# Swaps in a minibinder against a Longitalea DUF4142 domain-containing protein

The target is a DUF4142 domain-containing protein from Longitalea.

Target sequence: MKKSFIGKLCVLVLVFFAACDKDDDKDNNLSKIDRNFITQASYANNAEIAAGAVAAAKGSDSAVRSYGAHMVTEHTTAQDELRNLASKWGIETPLTPDSMHIALVQRISTLQGLAFDTAYMKSQVMDHIVAIELFQQEATNGENRKLRAYANKYLPHVRMHKVRADSILARLQ

Starting binder: MSERARERLRRLAERAERIASEIDEMRDNADEIFPDDPEGGRDVRIVGRAAAVLLRVAKEGLLQAASR

Computed backbone of the complex, before any changes:
Amino acid sequence: MKKSFIGKLCVLVLVFFAACDKDDDKDNNLSKIDRNFITQASYANNAEIAAGAVAAAKGSDSAVRSYGAHMVTEHTTAQDELRNLASKWGIETPLTPDSMHIALVQRISTLQGLAFDTAYMKSQVMDHIVAIELFQQEATNGENRKLRAYANKYLPHVRMHKVRADSILARLQ
Amino acid sequence: MSERARERLRRLAERAERIASEIDEMRDNADEIFPDDPEGGRDVRIVGRAAAVLLRVAKEGLLQAASR
Repeated sequence: MKKSFIGKLCVLVLVFFAACDKDDDKDNNLSKIDRNFITQASYANNAEIAAGAVAAAKGSDSAVRSYGAHMVTEHTTAQDELRNLASKWGIETPLTPDSMHIALVQRISTLQGLAFDTAYMKSQVMDHIVAIELFQQEATNGENRKLRAYANKYLPHVRMHKVRADSILARLQ
Repeated sequence: MSERARERLRRLAERAERIASEIDEMRDNADEIFPDDPEGGRDVRIVGRAAAVLLRVAKEGLLQAASR
């Protein structure tokens, strides 16, 4: 009885150490969908922050400026939360938009007046269509429970951003 | 463009990254900086994120210009 108990305890300790040492990265339980979501949602949040800051400063229409300021606030909150989640798994989130949205921000920064407002609001409609699909994919098909909760939390915000962008763009046209 | 002008653009890009990184550090420490002012801490996080992202967009534009 004593020998059997000591043998079981040693096996449990060895298995525990091996699991902790070998499986910490594997136990993060991040699927390919989850990892893609961290990257693409970070790019999207950074793009909305950059473009929104430009719109808040130089938008001609007051609703465009207000929309831009709202994008900065909401997507900063969303990105800070995503960065915090990713850090628990040793993942650094992107610090910039993707290259296509860097080019977008550079391009709209050269525009003025109605041309700026229209280009920015068109980009917002398209970008939020993409974001809704991205967040829905994670919410539905992600494996990581905390990332799915994050996607579910922000999905109604992203949908409302699109609704408001549609309304503003329709009035500008 | 001269190589001297290209090097100036690269130095400006490096400065933009340094400032963006300092802003990120301030954001990470916002609660220590504003322990009795949670609104100030939130403002630094929001405004700071926008500034840091725009500085890195500018950094990329400067590097692109230096490569042409």

All structures and binding changes here are computed, not measured.

## V57I and E60V

What happens when two residues on the binder's second helix become more hydrophobic? V57 rests against the target's P97, I102 and V105, and E60 against I102.

Predicted binding is stronger, and this becomes the current lead. Both new residues keep those partners. Isoleucine may fill the nonpolar patch better, and valine may suit it better than a charge, but neither swap is tested alone.

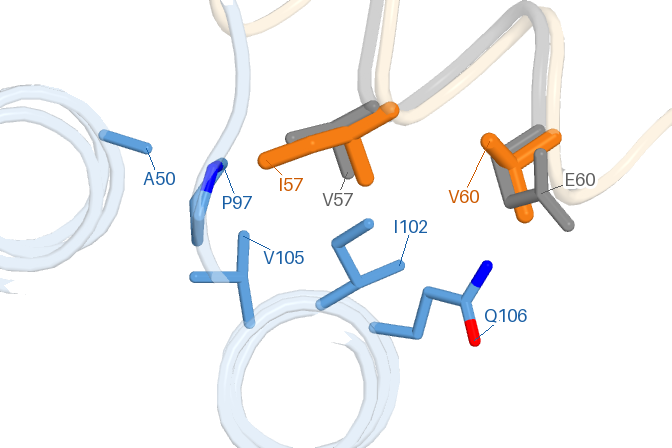
V57I and E60V near the target's P97, I102 and V105, with old side chains gray, new ones orange and target residues blue. Here and below, any dashes link polar atoms that lie close in one sampled model; the text counts only contacts that most of the models share.

## R45E and I46M

How do an acid and a methionine fare earlier on that helix? The binder's R45 grazes the target's T76, while I46 contacts T73 and T76.

The pair underperforms in silico and is dropped. Methionine reaches the same threonines, but E45 sits near the target's D80, so charge repulsion is a plausible cause.

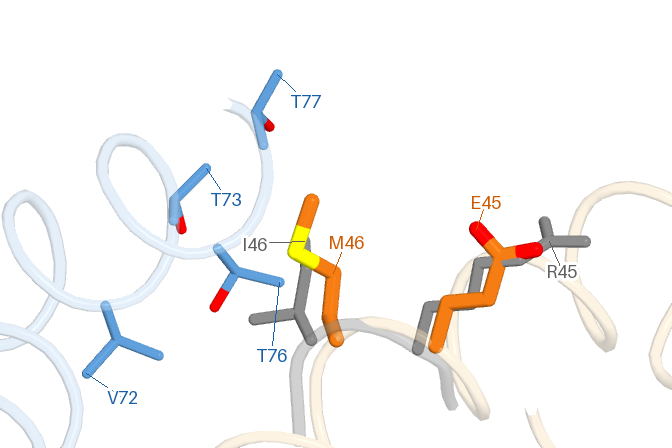
I46M and R45E beside the target's T73 and T76.

## L54N and I57K

What do polar side chains do here? The binder's L54 touches the target's A50, and I57 meets P97, I102 and V105.

Predicted binding is far weaker, so the current lead stays. No reliable pose emerges, probably because an amide and a charge lose contact with water against a nonpolar surface.

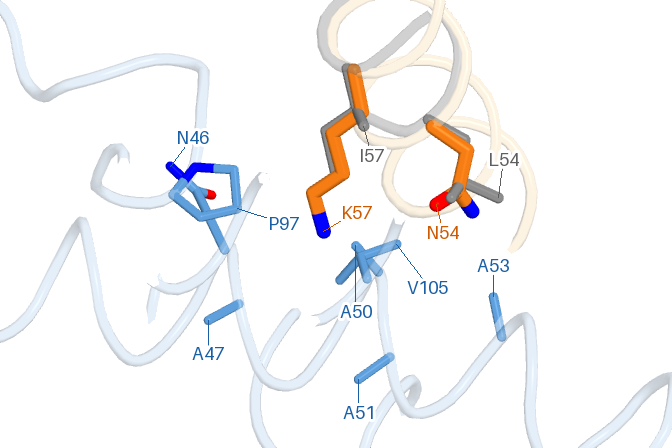
L54N and I57K, overlaid on the earlier pose, near the target's A50, P97 and V105.

## R18S

Does the binder's R18, on the first helix with no lasting target contact, matter?

Predicted binding is essentially unchanged, and the swap is not kept. Serine has no steady partner either, though the binder's R49 gains a hydrogen bond to the target's N46.

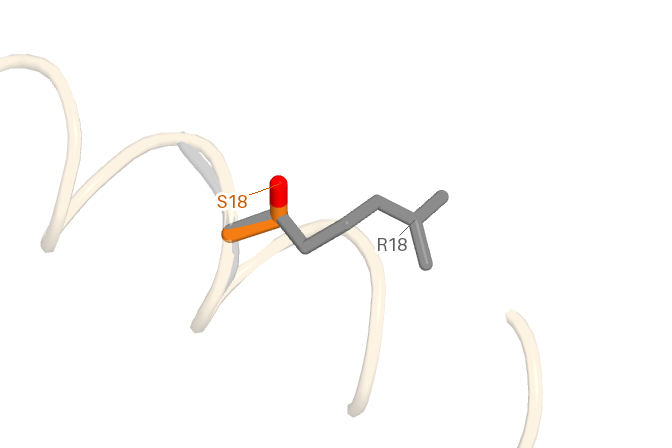
R18S, with no target residue close enough to draw.

## R49H and L54I

What comes of this second-helix pair? The binder's R49 lies against the target's I49, T76 and Q79 and forms a salt bridge with D80, close to the like-charged R83. L54 touches the target's A50.

This round underperforms the current lead in silico. H49 keeps the packing and hydrogen-bonds to the target's N46 but loses the bridge, while I54 retains its partner. The lost charge or isoleucine's different branching could be responsible.

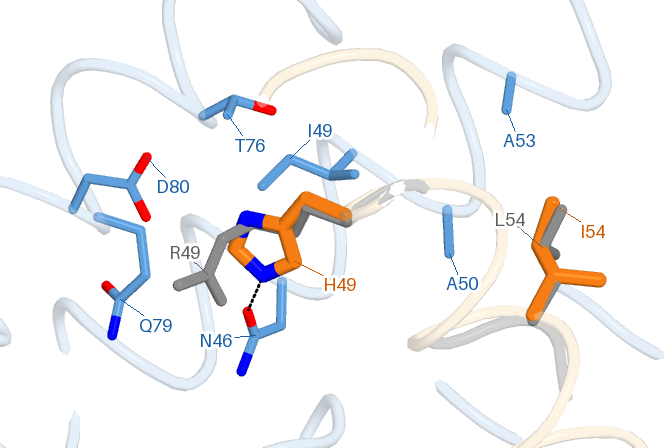
R49H and L54I near the target's N46, I49, A50 and D80.

## R45K and I57Y

What about lysine for the binder's R45, which brushes the target's T76, and tyrosine for I57, which meets P97, I102 and V105?

The variant underperforms badly in silico and is discarded. Its pose is uncertain. Lysine preserves the charge, so the likelier culprit is tyrosine, perhaps too bulky for a site that accepts valine and isoleucine.

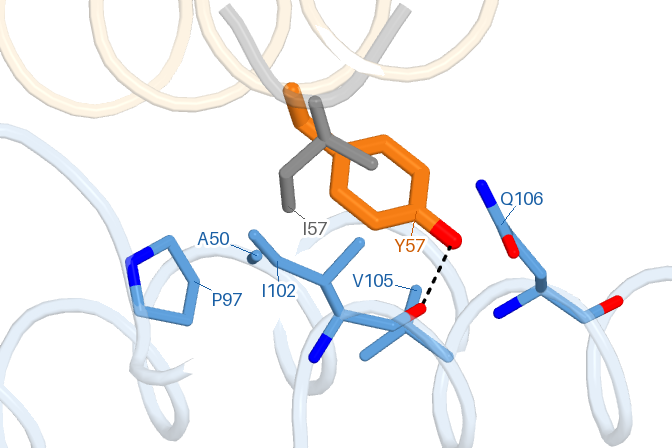
I57Y near the target's P97, I102 and V105.

## I46N and R56A

How does the binder respond to an amide at 46 and a short side chain at 56? Its I46 contacts the target's T73 and T76, and R56 lies along loop residues L95 and T96.

Predicted binding falls steeply, and neither swap survives. The model finds no dependable pose. Both swaps remove nonpolar surface, which may leave too little packing.

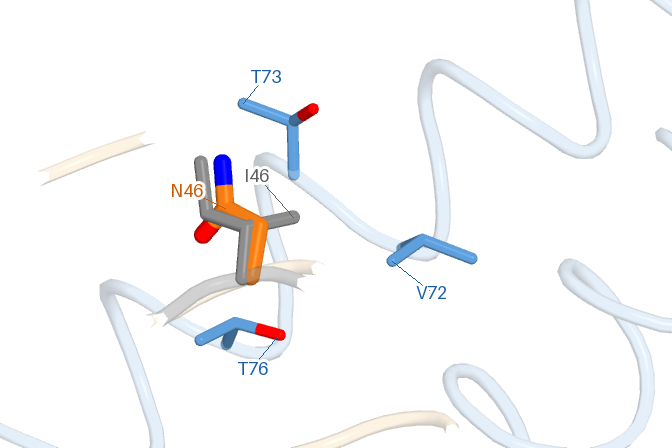
I46N beside the target's V72, T73 and T76.

## R27V and L54V

What does valine do on each helix? The binder's first-helix R27 forms a salt bridge with the target's D80, near R83, and L54 touches the target's A50.

Weaker predicted binding leaves the current lead in place. V27 has no steady contact, and V54 only skims the target's A50 and A53. The binder's R49 and V53 also lose some packing. Shorter side chains may reach too little of the target.

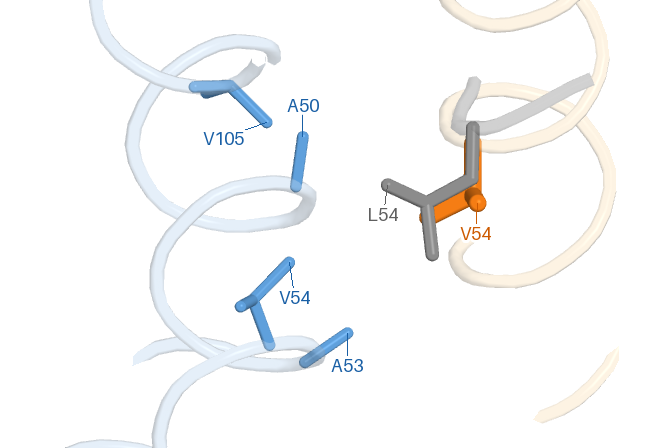
L54V near the target's A50 and A53.

## R27V and D28G

What if both first-helix salt bridges go, the binder's R27 with the target's D80 and its D28 with the target's R83?

The variant performs about level in silico and is not adopted. Neither new residue holds a contact, and the binder's R49 loses some packing, but its R45 now pairs with D80, possibly compensating. This points toward L54V as the previous round's problem.

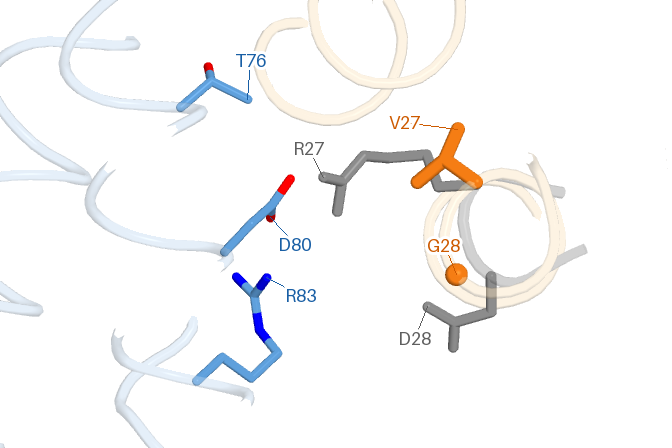
R27V and D28G near the target's D80 and R83.

## R27S and Q64S

What does serine do in place of the binder's R27, paired with the target's D80, and Q64, which grazes the target's Q106?

Predicted binding hardly moves, so the current lead stands. Neither serine has a steady partner. Again the binder's R49 loses some packing while R45 picks up D80, suggesting that R27 is replaceable.

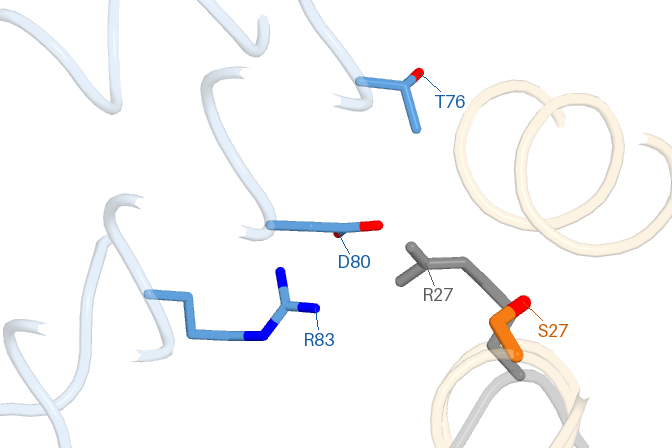
R27S near the target's T76, D80 and R83.

## V44F

What does an aromatic ring do at the binder's V44, a second-helix residue without steady target contact?

It outperforms in silico and joins the current lead. F44 has no lasting contact either, so the interface does not explain the gain. It might steady the binder's own fold.

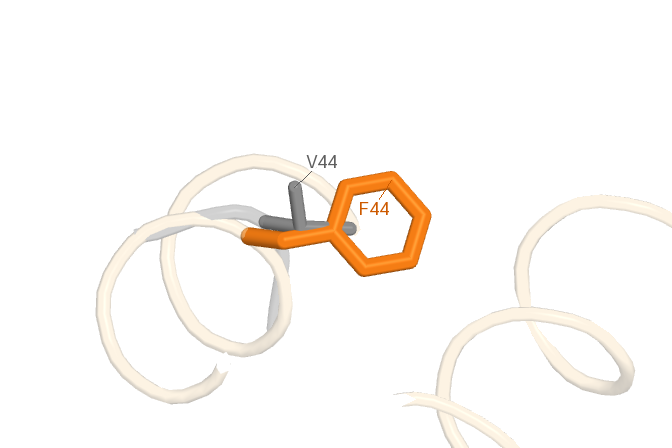
V44F, with no target residue within drawing range.

## A50M

What happens when the binder's A50, lightly touching the target's I49, A53 and V72, grows into methionine?

Predicted binding is much weaker, and alanine stays. M50 presses against the target's A53 and V72, yet the added contact does not help. The space probably fits only a small residue.

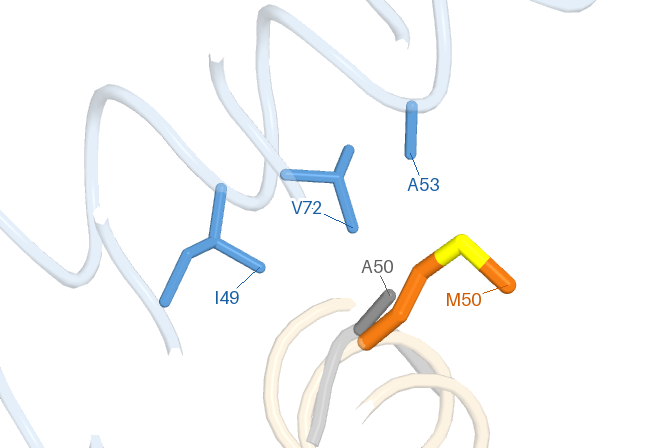
A50M beside the target's I49, A53 and V72.

## R27N and V60I

How do asparagine for the binder's R27, bridged to the target's D80, and isoleucine for V60, resting on the target's I102, fare?

They underperform in silico and are set aside. N27 has no steady partner, I60 still meets I102, and the binder's R49 loses some packing. Isoleucine may fit less well, or the lost bridge may matter because R45 does not step in this time.

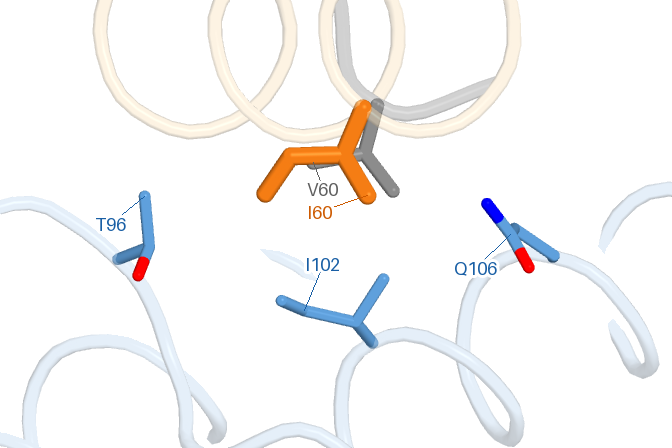
V60I near the target's T96, I102 and Q106.

## R15E and D43R

What follows from reversing the charges of the binder's R15 and D43, one on each helix and neither in steady contact with the target?

Predicted binding strengthens, and both swaps enter the current lead. Neither gains a partner. The binder's R49 loses its bridge to the target's D80 but also its closeness to the like-charged R83. These contacts offer no clear explanation.

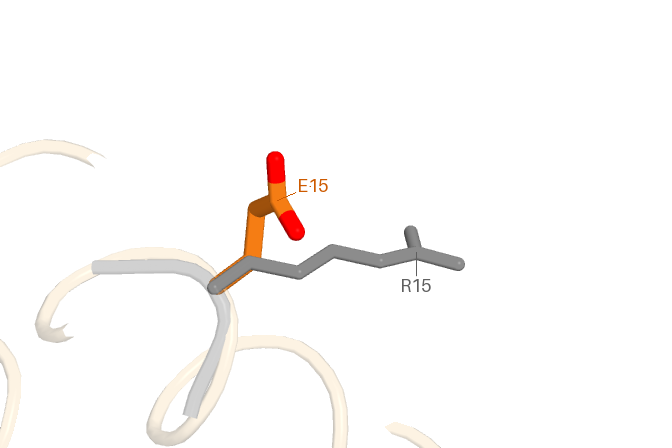
R15E, with no target residue near enough to show.

## A50Q and R56H

What about glutamine at the binder's A50, which skims the target's I49, A53 and V72, plus histidine at R56, alongside the target's L95 and T96?

The pair underperforms by a wide margin in silico and is rejected. H56 keeps the loop contacts, while Q50 presses on the target's A53 and V72, and the binder's R49 and V53 shift partners. Crowding at 50 is the likely cause, though histidine may contribute.

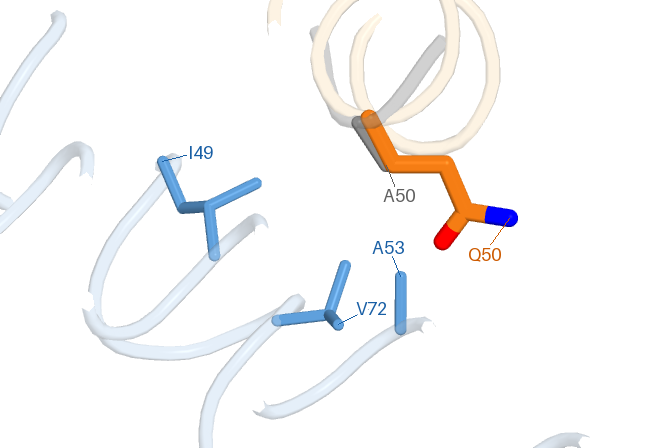
A50Q beside the target's I49, A53 and V72.

## R45M and A50N

What results from methionine at the binder's R45, grazing the target's T76, and asparagine at A50, skimming the target's I49, A53 and V72?

Much weaker predicted binding leaves the current lead unchanged. M45 brushes the target's T76 and D80, and N50 meets V72. The binder's R49 regains its bridge, but I46 and V53 lose packing, suggesting that even asparagine pushes the helix out of place.

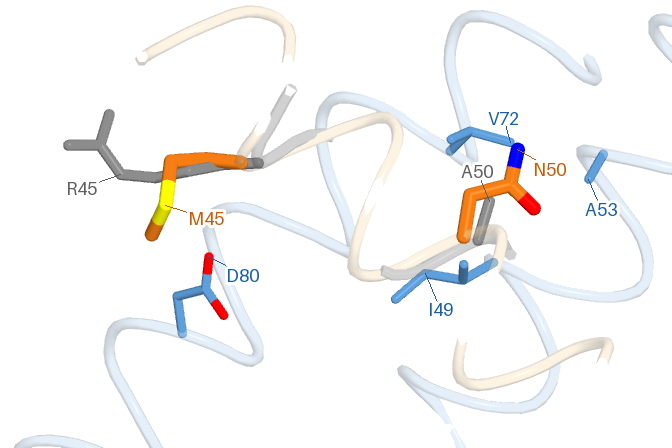
A50N and R45M near the target's V72 and D80.

## A50M with E15 and R43 present

How does methionine fare now at the binder's A50, still in light contact with the target's I49, A53 and V72?

Predicted binding is again far weaker, and the swap is dropped. M50 meets the target's A53 and V72, and the binder's R49 recovers its bridge to D80, which apparently cannot offset the crowding.

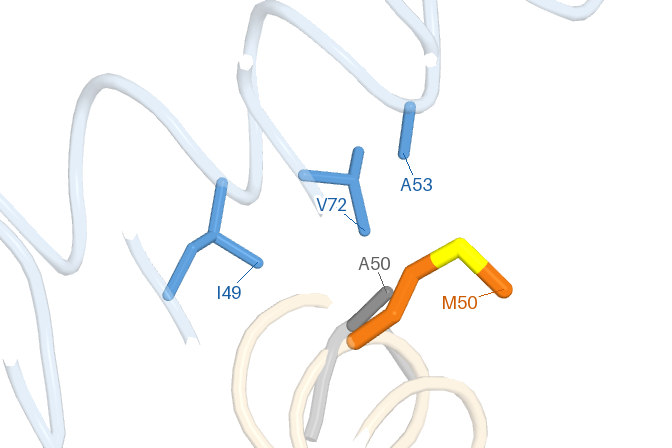
A50M near the target's I49, A53 and V72.

## The final design and what the target wants

The best design carries R15E, D43R, V44F, V57I and E60V. It far outperforms the start in silico, with a confidently predicted interface.

Final binder: MSERARERLRRLAEEAERIASEIDEMRDNADEIFPDDPEGGRRFRIVGRAAAVLLRIAKVGLLQAASR

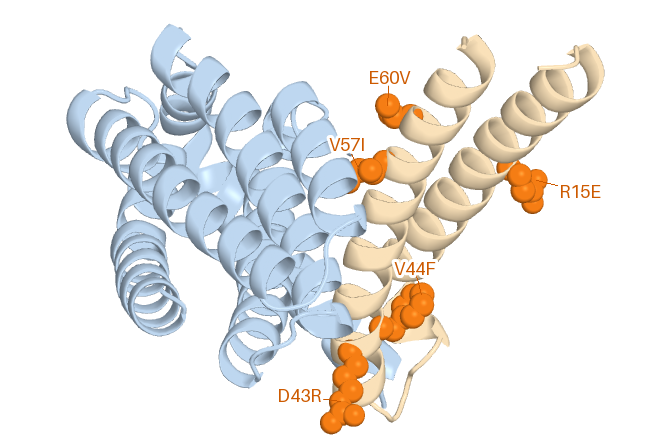
The final complex, with the target pale blue, the binder pale orange and changed side chains as orange spheres.

The predictions favor a closely fitted, largely nonpolar face on the binder's second helix. I57 and V60 cover the target's patch of P97, I102 and V105. V53 meets the target's N46 and P97, L54 its A50, and I46 its T73. The long arginines R49 and R56 supply packing, with R49 also hydrogen-bonding to the target's N46, as Q64 does to Q106. The binder's first-helix salt bridges appear replaceable when R45 can pair with the target's D80. F44, and E15 with R43, help without steady contact.

The predictions most clearly disfavor enlarging the binder's A50. Paired swaps also suggest avoiding lysine or tyrosine at 57, departures from leucine at 54, loss of packing at 46 and 56, and an acid at 45 beside the target's D80.